A helical tyrosine, flanked by phenylalanines from neighbouring strands, marks the site we are looking at on a Staphylococcal/Streptococcal toxin beta-grasp domain-containing protein from Staphylococcus. A 65-residue minibinder lays its helix across this aromatic patch. All structures and binding outcomes here are computed, not measured.

Target sequence: MKLKQLILSSAVAASVLSYTSTTFAAENSSTPATEHAAQKSQVQQLFERYSKDTINGKTNINNNWVLSNHTLQENEIRLELEGKFTVNNKIFTPKRTITLDKGPITLKELDHIVRFANVSYGLYQGNQLPTGTIVIHTKDGNRYTLEVDKALQSDRENVSINTEDLKNITFDIKA

Starting binder: MKIEIEMSKEGFEEMLEVLKEKGIDVDVSIDLRDEEFKDEDYIDYIVKQKKGDGELEVLLRVKKE

Predicted starting complex, target first:
């Protein structure tokens, strides 16, 4: 096992260096400026989608978060949103709570909520696509994995989740 | 649907540090509107964030220590 991993590491390192140098020189198909412009356009589209506090497709007039000033009611649930948020190789561990009404929610709505919560920490506020995932966990051990470098796929948007089945939300993001 | 997000004082300080590390211009003010001050255990902040052409305003309720 240890010898197998050492062999793979050596082969991968040599292959990556050779491939990277040859491919960029041989193809001459893109420049760093063109790649930065393409990534900036992609991250800007994600910011436009996920920086709004839209619920059920309607835009909030103030483009702001909803503030809580009340004790948890019996028709509500509270979820922990916690994980790893890395910026310039510096690791942060944001922890927030989200209060939701009990009942059905679509994955579209939940995707928006959890990404908007991370946009306030700087997700999509830059020139390069982030990497990593947000994971919505259920009490029965299911999960919904969201890749932060792209929007939620449209064929997943109408998945229905009962908020009472939710356990917590985790993330590991390099922003 | 109602969506509410809360954080601790330490969480808010971490948020500001993250934004600084990302090079996001931040303007923080305290929301002193009387109707929003019913809860003495919290401070309401208005956090404006700007980078390039992107602009975001976040209202936060942060626990006092």
């Amino acid at each position: 096992m240890k010898l197998k991993q050492l062999i793979l590491s050596s082969a991968v390192a040599a292959s990556v260096l050779s491939y990277t140098s040859t491919t960029f020189a041989a193809e001459n198909s893109s420049t760093p400026a063109t790649e930065h412009a393409a990534q900036k356009s992609q991250v800007q589209q994600l910011f436009e989608r996920y920086s709004k506090d839209t619920i059920n497709g309607k835009t909030n007039i103030n483009n702001n978060w909803v503030l809580s000033n009340h004790t948890l009611q019996e028709n509500e649930i509270r979820l922990e949103l916690e994980g790893k948020f890395t910026v310039n190789n510096k690791i942060f561990t944001p922890k927030r709570t989200i209060t939701l009404d009990k009942g059905p929610i679509t994955l579209k709505e939940l995707d928006h909520i959890v990404r908007f919560a991370n946009v306030s920490y700087g997700l999509y506020q830059g020139n390069q696509l982030p990497t990593g995932t947000i994971v919505i966990h259920t009490k029965d051990g299911n999960r919904y994995t969201l890749e932060v470098d792209k929007a939620l796929q449209s064929d997943r948007e109408n998945v229905s989740i009962n908020t009472e089945d939710l356990k917590n939300i985790t993330f590991d993001i390099k922003a | 649907m109602k969506i509410e997000i809360e954080m601790s004082k330490e969480g808010f300080e971490e948020m500001l540090e993250v934004l600084k590390e990302k090079g996001i211009d931040v303007d923080v003010s305290i929301d002193l509107r009387d109707e929003e001050f019913k809860d003495e255990d919290y401070i309401d902040y208005i956090v404006k964030q700007k980078k390039g052409d992107g602009e975001l305003e976040v209202l936060l309720r942060v626990k006092k220590e």

The tyrosine is target Tyr121, met by binder Met15, Val18 and Leu19. Nearby, the binder's N-terminal segment pairs with the backbone of target Thr97 and Thr99. Below, mutated residues are always the binder's, and the residues they touch are the target's.

The first mutant carries E14Y, E55Y and L60I. Glu14 rests on Phe92 and hydrogen-bonds to the Thr93 backbone, while Glu55 and Leu60 graze Phe47 and Leu67. Introduced into the parent sequence, our best design so far, they produce a large predicted loss in binding. The model cannot place this binder reliably, so the cause stays open.

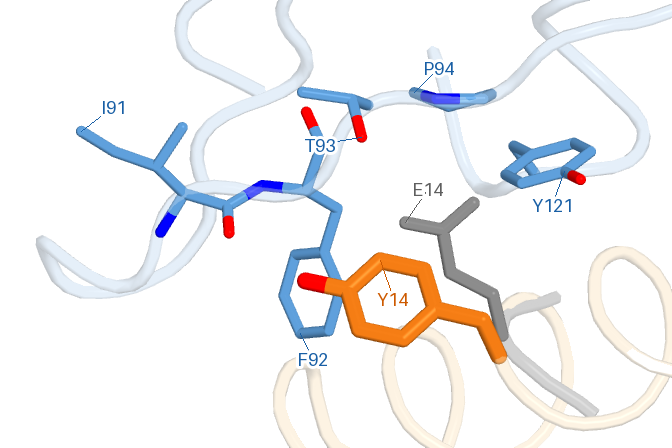
E14Y laid onto the parent's pose near target Phe92 and Thr93, with the old side chain gray, the new one orange and target residues blue. Throughout, dashed lines are the polar contacts of just the one model drawn; the discussion ignores those that don't recur across predictions.

K51R and L56M change a lysine against Gly126 and a leucine against Val119. In comparison to the parent sequence, this binder shows a large loss of predicted affinity. Arg51 moves to Gln125, and Met56 spreads over Ser51, Phe116, Val119 and Ser120. Binder Lys22 loses its hold on target Gly122 and Gln125, so disturbance along that loop may be the cost.

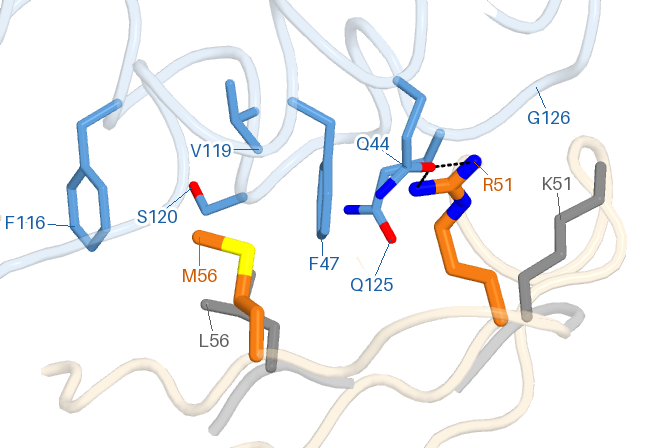
L56M and K51R, with target Phe116, Val119, Gln125 and Gly126.

E14W, L59V and R61L replace the glutamate on Phe92, a leucine on Asn64 and an arginine bonded to the Ser68 backbone. The mutant shows greatly reduced binding in the model. No dependable pose emerges. Both aromatics tried at position 14 may be too bulky, but neither comes alone.

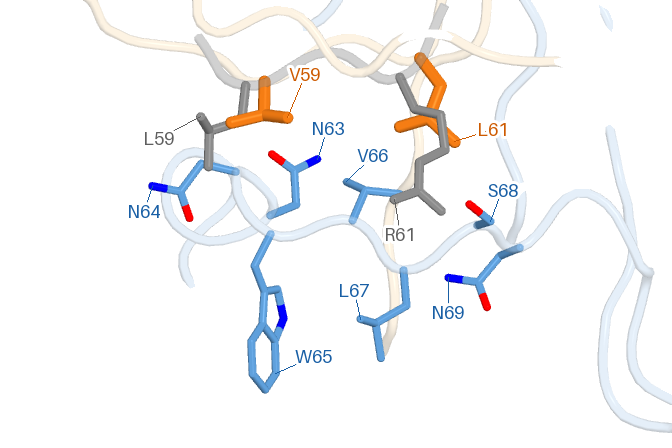
R61L and L59V, with target Asn64, Ser68 and Asn69.

Next are E4Q and G11D. Glu4 lies against Leu67, hydrogen-bonds to Ser68 and His70, and pairs with the Thr99 backbone; the Gly11 backbone bonds to Tyr121. With these mutations, predicted affinity rises, and the mutant becomes the parent sequence. The binder shifts, Gln4 keeps the Thr99 pairing, and Asp11 meets Lys95. An acid beside that lysine plausibly helps, though neutralizing position 4 may matter too.

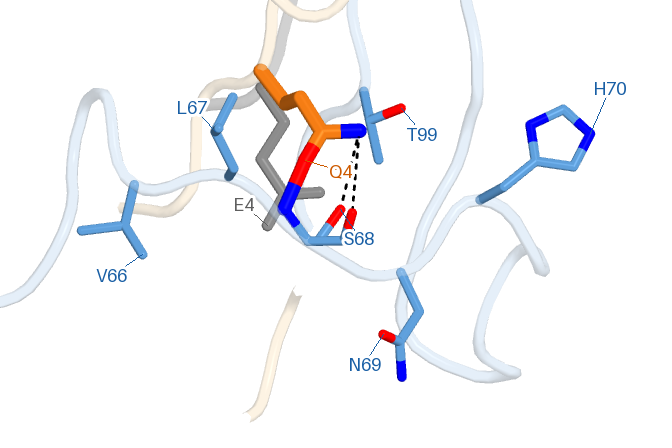
E4Q, with target Ser68, His70 and Thr99.

E6Q, L19V and F37E alter a glutamate paired with the Thr97 backbone, a leucine on Tyr121 and a phenylalanine on Leu67. If we introduce them, we see far looser predicted binding. The model finds no convincing arrangement. Shortening one hydrophobic contact and charging another could both contribute.

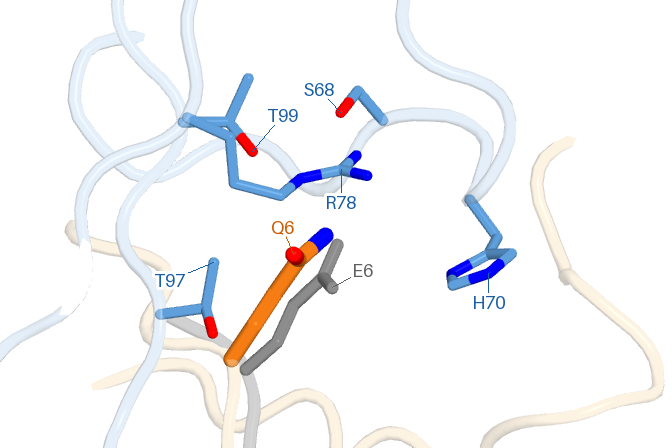
E6Q laid onto the parent's pose, near target Ser68, His70 and Thr97.

Now take K22Q, G54T and L56M. Lys22 touches Val87 and Gly122, Gly54 hardly reaches Phe47, and Leu56 sits on Ser51 and Val119. Introduced into the parent sequence, the three produce a predicted gain in binding and are carried forward. Gln22 adds a hydrogen bond to the Tyr121 backbone, Thr54 leans on Phe47, and flexible Met56 fits among Phe47, Ser51, Phe116, Val119 and Ser120. Fuller coverage of these helices is a likely reason, but L56M also appeared in a much poorer mutant, so its company evidently matters.

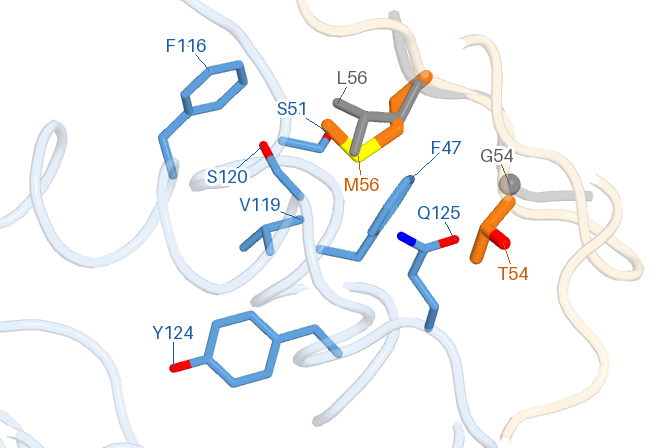
L56M and G54T, with target Phe47, Ser51, Phe116 and Val119.

E6A, E21Q and T54I affect the glutamate paired with Thr97, the threonine on Phe47, and Glu21, which hydrogen-bonds to Asn88 and forms a salt bridge with Lys90. Compared with the parent sequence, this binder shows a loss of predicted affinity. Ile54 keeps Phe47 and adds Gln125, but Ala6 loses the strand pairing, and Gln21 gives up the salt bridge and the side-chain bond to Asn88. Those polar losses probably outweigh the added packing.

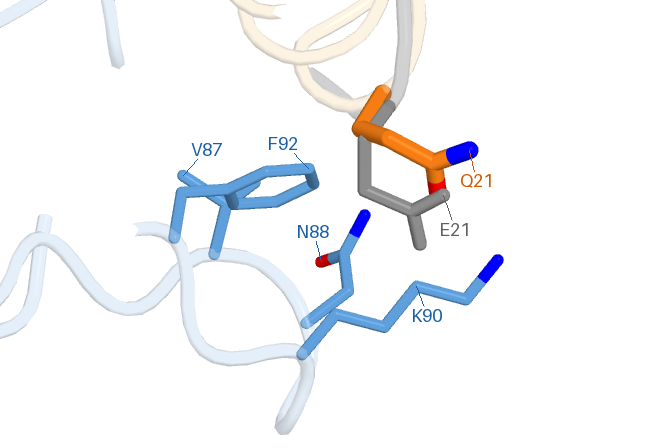
E21Q, with target Val87, Asn88 and Lys90.

In Q4M, Q49S and M56D, the outgoing Gln4 bonds to Ser68 and Thr99, Gln49 bonds to Ser120 and Gln125, and Met56 lies between Phe47 and Phe116. The mutant shows sharply reduced computed binding. In a shifted pose, Met4 loses both bonds, Ser49 retains only Gln125, and Asp56 only Phe47. A short carboxylate should suit that largely hydrophobic surface poorly, although the other mutations may share the blame.

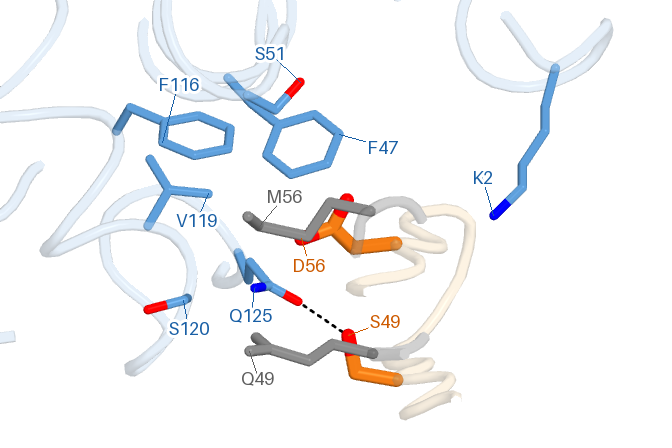
M56D and Q49S, with target Phe47, Phe116, Ser120 and Gln125.

V18F, E21M and Q22F all lie on the binder's helix, where Val18 nestles among Phe85, Phe92 and Tyr121, Glu21 holds Asn88 and Lys90, and Gln22 bonds to Tyr121. With these, modelled affinity falls steeply. Phe18 reaches further, to Val87 and Gly122; Met21 touches Val87 and Phe92; and Phe22 swings to Gln125, Gly126 and Ala175. Hydrophobic bulk apparently cannot replace the lost hydrogen bonds and salt bridge.

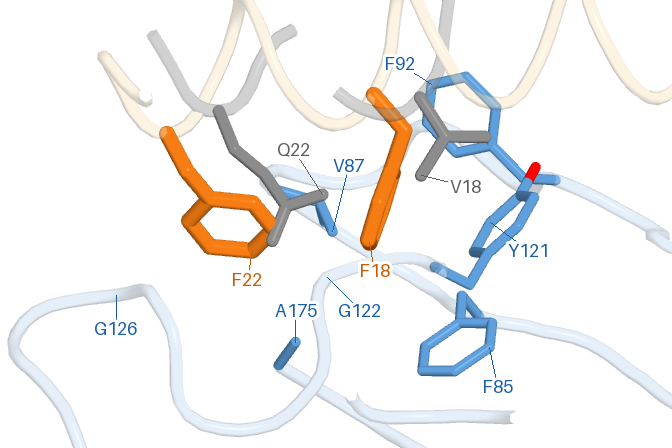
V18F and Q22F, with target Phe85, Phe92, Tyr121 and Ala175.

D34N and E40D change loop residues with no steady partner, and the accompanying R61G removes an arginine bonded to the Ser68 backbone. If we introduce all three, we see tighter predicted binding, and this becomes the parent sequence. Asn34 meets Leu67, Asp40 stays free, and Gly61 only brushes His70. Elsewhere, binder Glu6 gains a hydrogen bond to target Ser68 and packing against His70, to which binder Asp44 now bonds. Perhaps removing the long arginine lets these acids settle in, though no mutant isolates that.

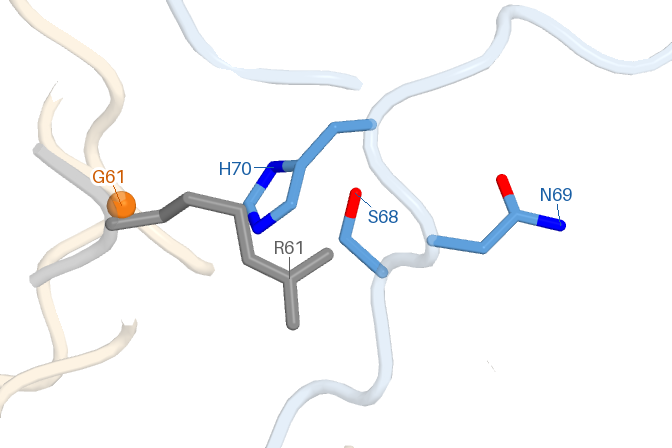
R61G, with target Ser68, Asn69 and His70.

Q4E, R33K and N34I follow. Gln4 now only skims Ser68, His70, Thr97 and Ile98; Arg33 grazes Leu67, and Asn34 rests on it. Introduced into the parent sequence, they produce a large predicted loss in binding. Glu4 bonds to His70 and Thr99, but Lys33 and Ile34 have no steady contact, and binder Ile5 and Glu6 lose target Ile98 and the Ser68 bond, respectively. Another acid near His70 may compete with those already there.

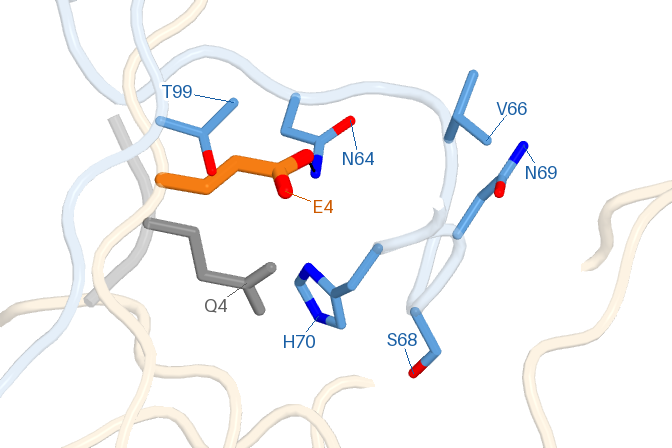
Q4E, with target Ser68, His70 and Thr99.

D11L, E17R and E21R replace helix acids that touch Lys95, Phe92 and Lys90, respectively. Relative to the parent sequence, this binder shows a severe loss of computed affinity. Its placement is too uncertain to read contacts, but repulsion between the arginines and target Lys90 is a reasonable guess.

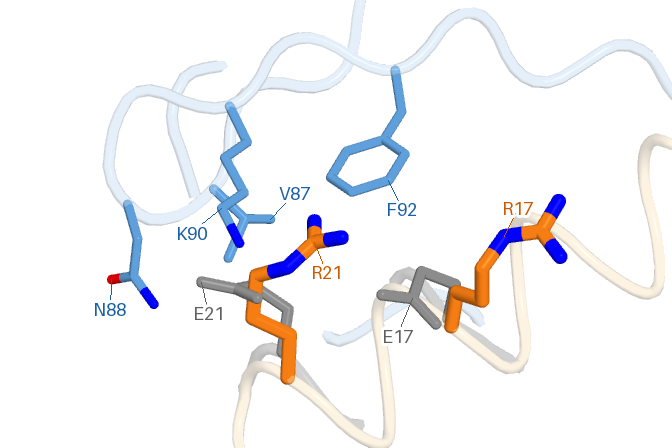
E21R and E17R laid onto the parent's pose, near target Asn88, Lys90 and Phe92.

With M7R, D44E and E55Q, we change the methionine against Arg96, the aspartate bonded to His70 and a glutamate at the edge of Phe47. The mutant shows much reduced predicted binding. The binder slides, taking Arg7 to Val66 and Glu44 to Trp65, and binder Glu6 loses its bond to target Ser68. Placing a positive charge beside target Arg96 may drive the move.

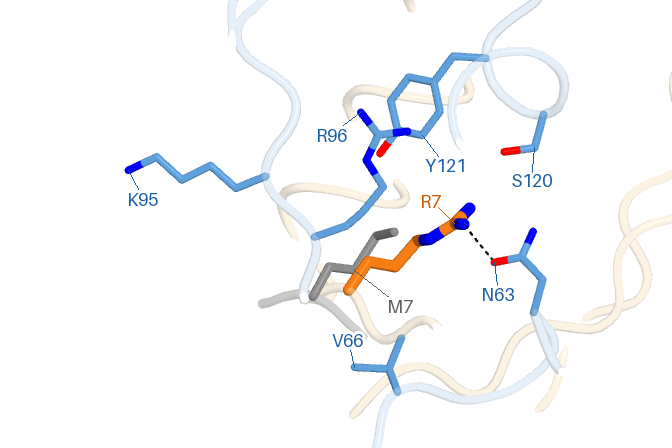
M7R, with target Val66, Lys95 and Arg96.

Q22Y, F37L and D44S replace the glutamine bonded to Tyr121, a phenylalanine now on Asn69, and the aspartate on His70. With them, predicted affinity falls a long way. The pose changes: Tyr22 lies against Phe85, Val87, Gly122 and Ala175 without the backbone bond, while Leu37 and Ser44 lose steady contact. The smaller side chains probably cannot reach the target's His70 loop.

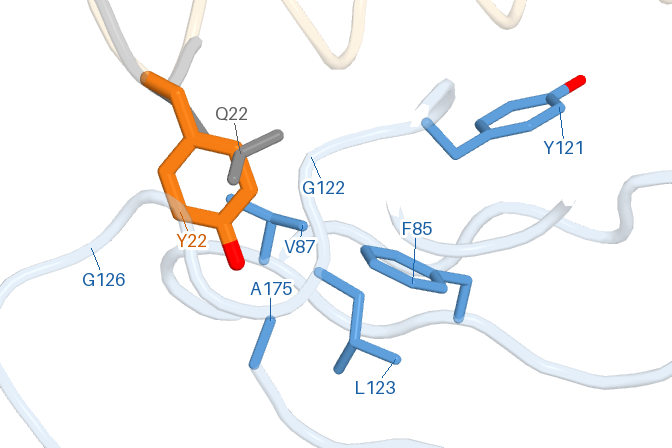
Q22Y, with the old binder laid onto the new pose, near target Phe85, Val87 and Tyr121.

Consider K2R, D11E and K51S. Lys2 brushes Val66 and Leu67, Asp11 touches Lys95, and Lys51 skims Gln125 and Gly126. If we introduce these, we see roughly steady predicted binding, and the parent sequence stays. Arg2 forms a salt bridge with Glu76, Glu11 adds a bond to the Lys95 backbone, and Ser51 remains peripheral. The new contacts bring no evident net benefit, perhaps because water competes for them.

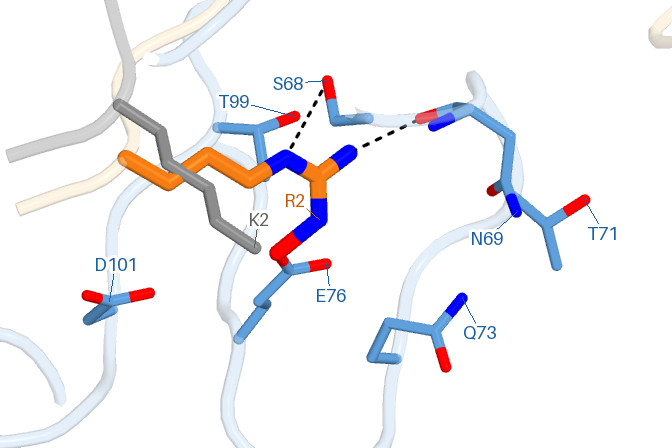
K2R, with target Gln73, Glu76 and Asp101.

Q4E, F37R and D39K change the lightly engaged Gln4, the phenylalanine on Asn69 and an aspartate against His70. Introduced into the parent sequence, they produce a large loss in modelled binding. Glu4 pairs with Thr99, but Arg37 merely grazes Leu67, Lys39 has no steady partner, and binder Glu6 loses its bonds to target Ser68 and His70. The rearranged charges seem to undo the network around that histidine.

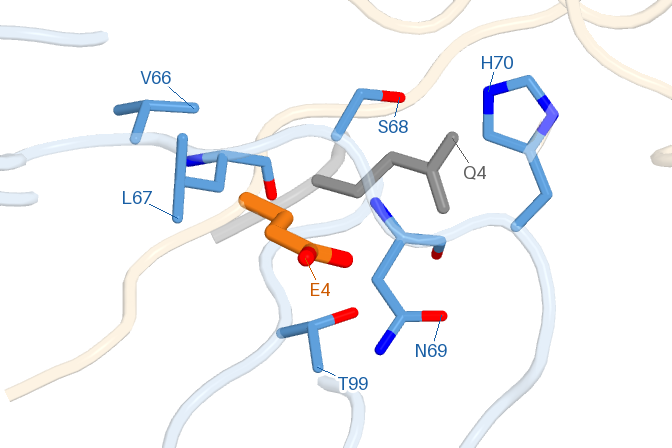
Q4E, with target Val66, Ser68 and Thr99.

The best design is therefore the one completed by D34N, E40D and R61G, which also inherits E4Q, G11D, K22Q, G54T and L56M. It is predicted to bind far better than the start, with a confidently modelled interface.

Final binder: MKIQIEMSKEDFEEMLEVLKEQGIDVDVSIDLRNEEFKDDDYIDYIVKQKKGDTEMEVLLGVKKE

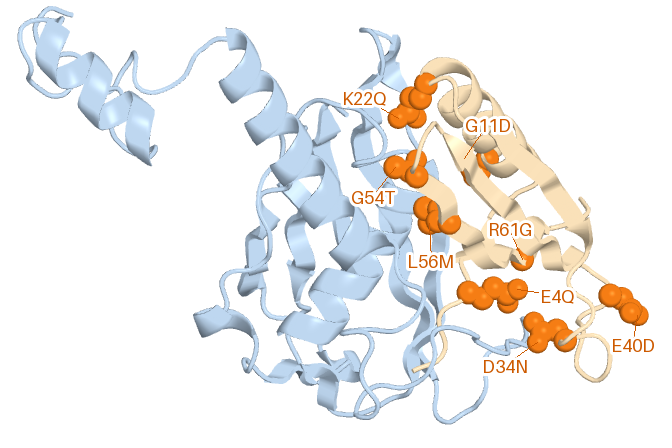
The whole final complex, with the target pale blue, the binder pale orange and side chains that differ from the start as orange spheres.

The predictions favor hydrophobic contacts edged by specific polar ones, although grouped mutations leave each individual preference an inference. Binder Met15, Val18 and Leu19 cover the patch around target Tyr121. Binder Ile3, Ile5 and Met7 lie against target Ile113, Ile98 and Arg96, while binder Thr54, Met56 and Val58 cover the surface around target Phe47 and Phe116.

Around these, the model prefers acids at binder positions 11 and 21, facing target Lys95 and Lys90, and at 6, 39 and 44, around target His70. It also favors glutamines at binder positions 22 and 49 to bond with the target backbone, a neutral amide at 4, phenylalanine at 37 and possibly a small residue at 61. What it argues against on the binder is positive charge facing the target's lysines, Arg96 or His70 loop, a carboxylate at 56, and aromatic bulk in place of the helix's hydrogen-bonding side chains.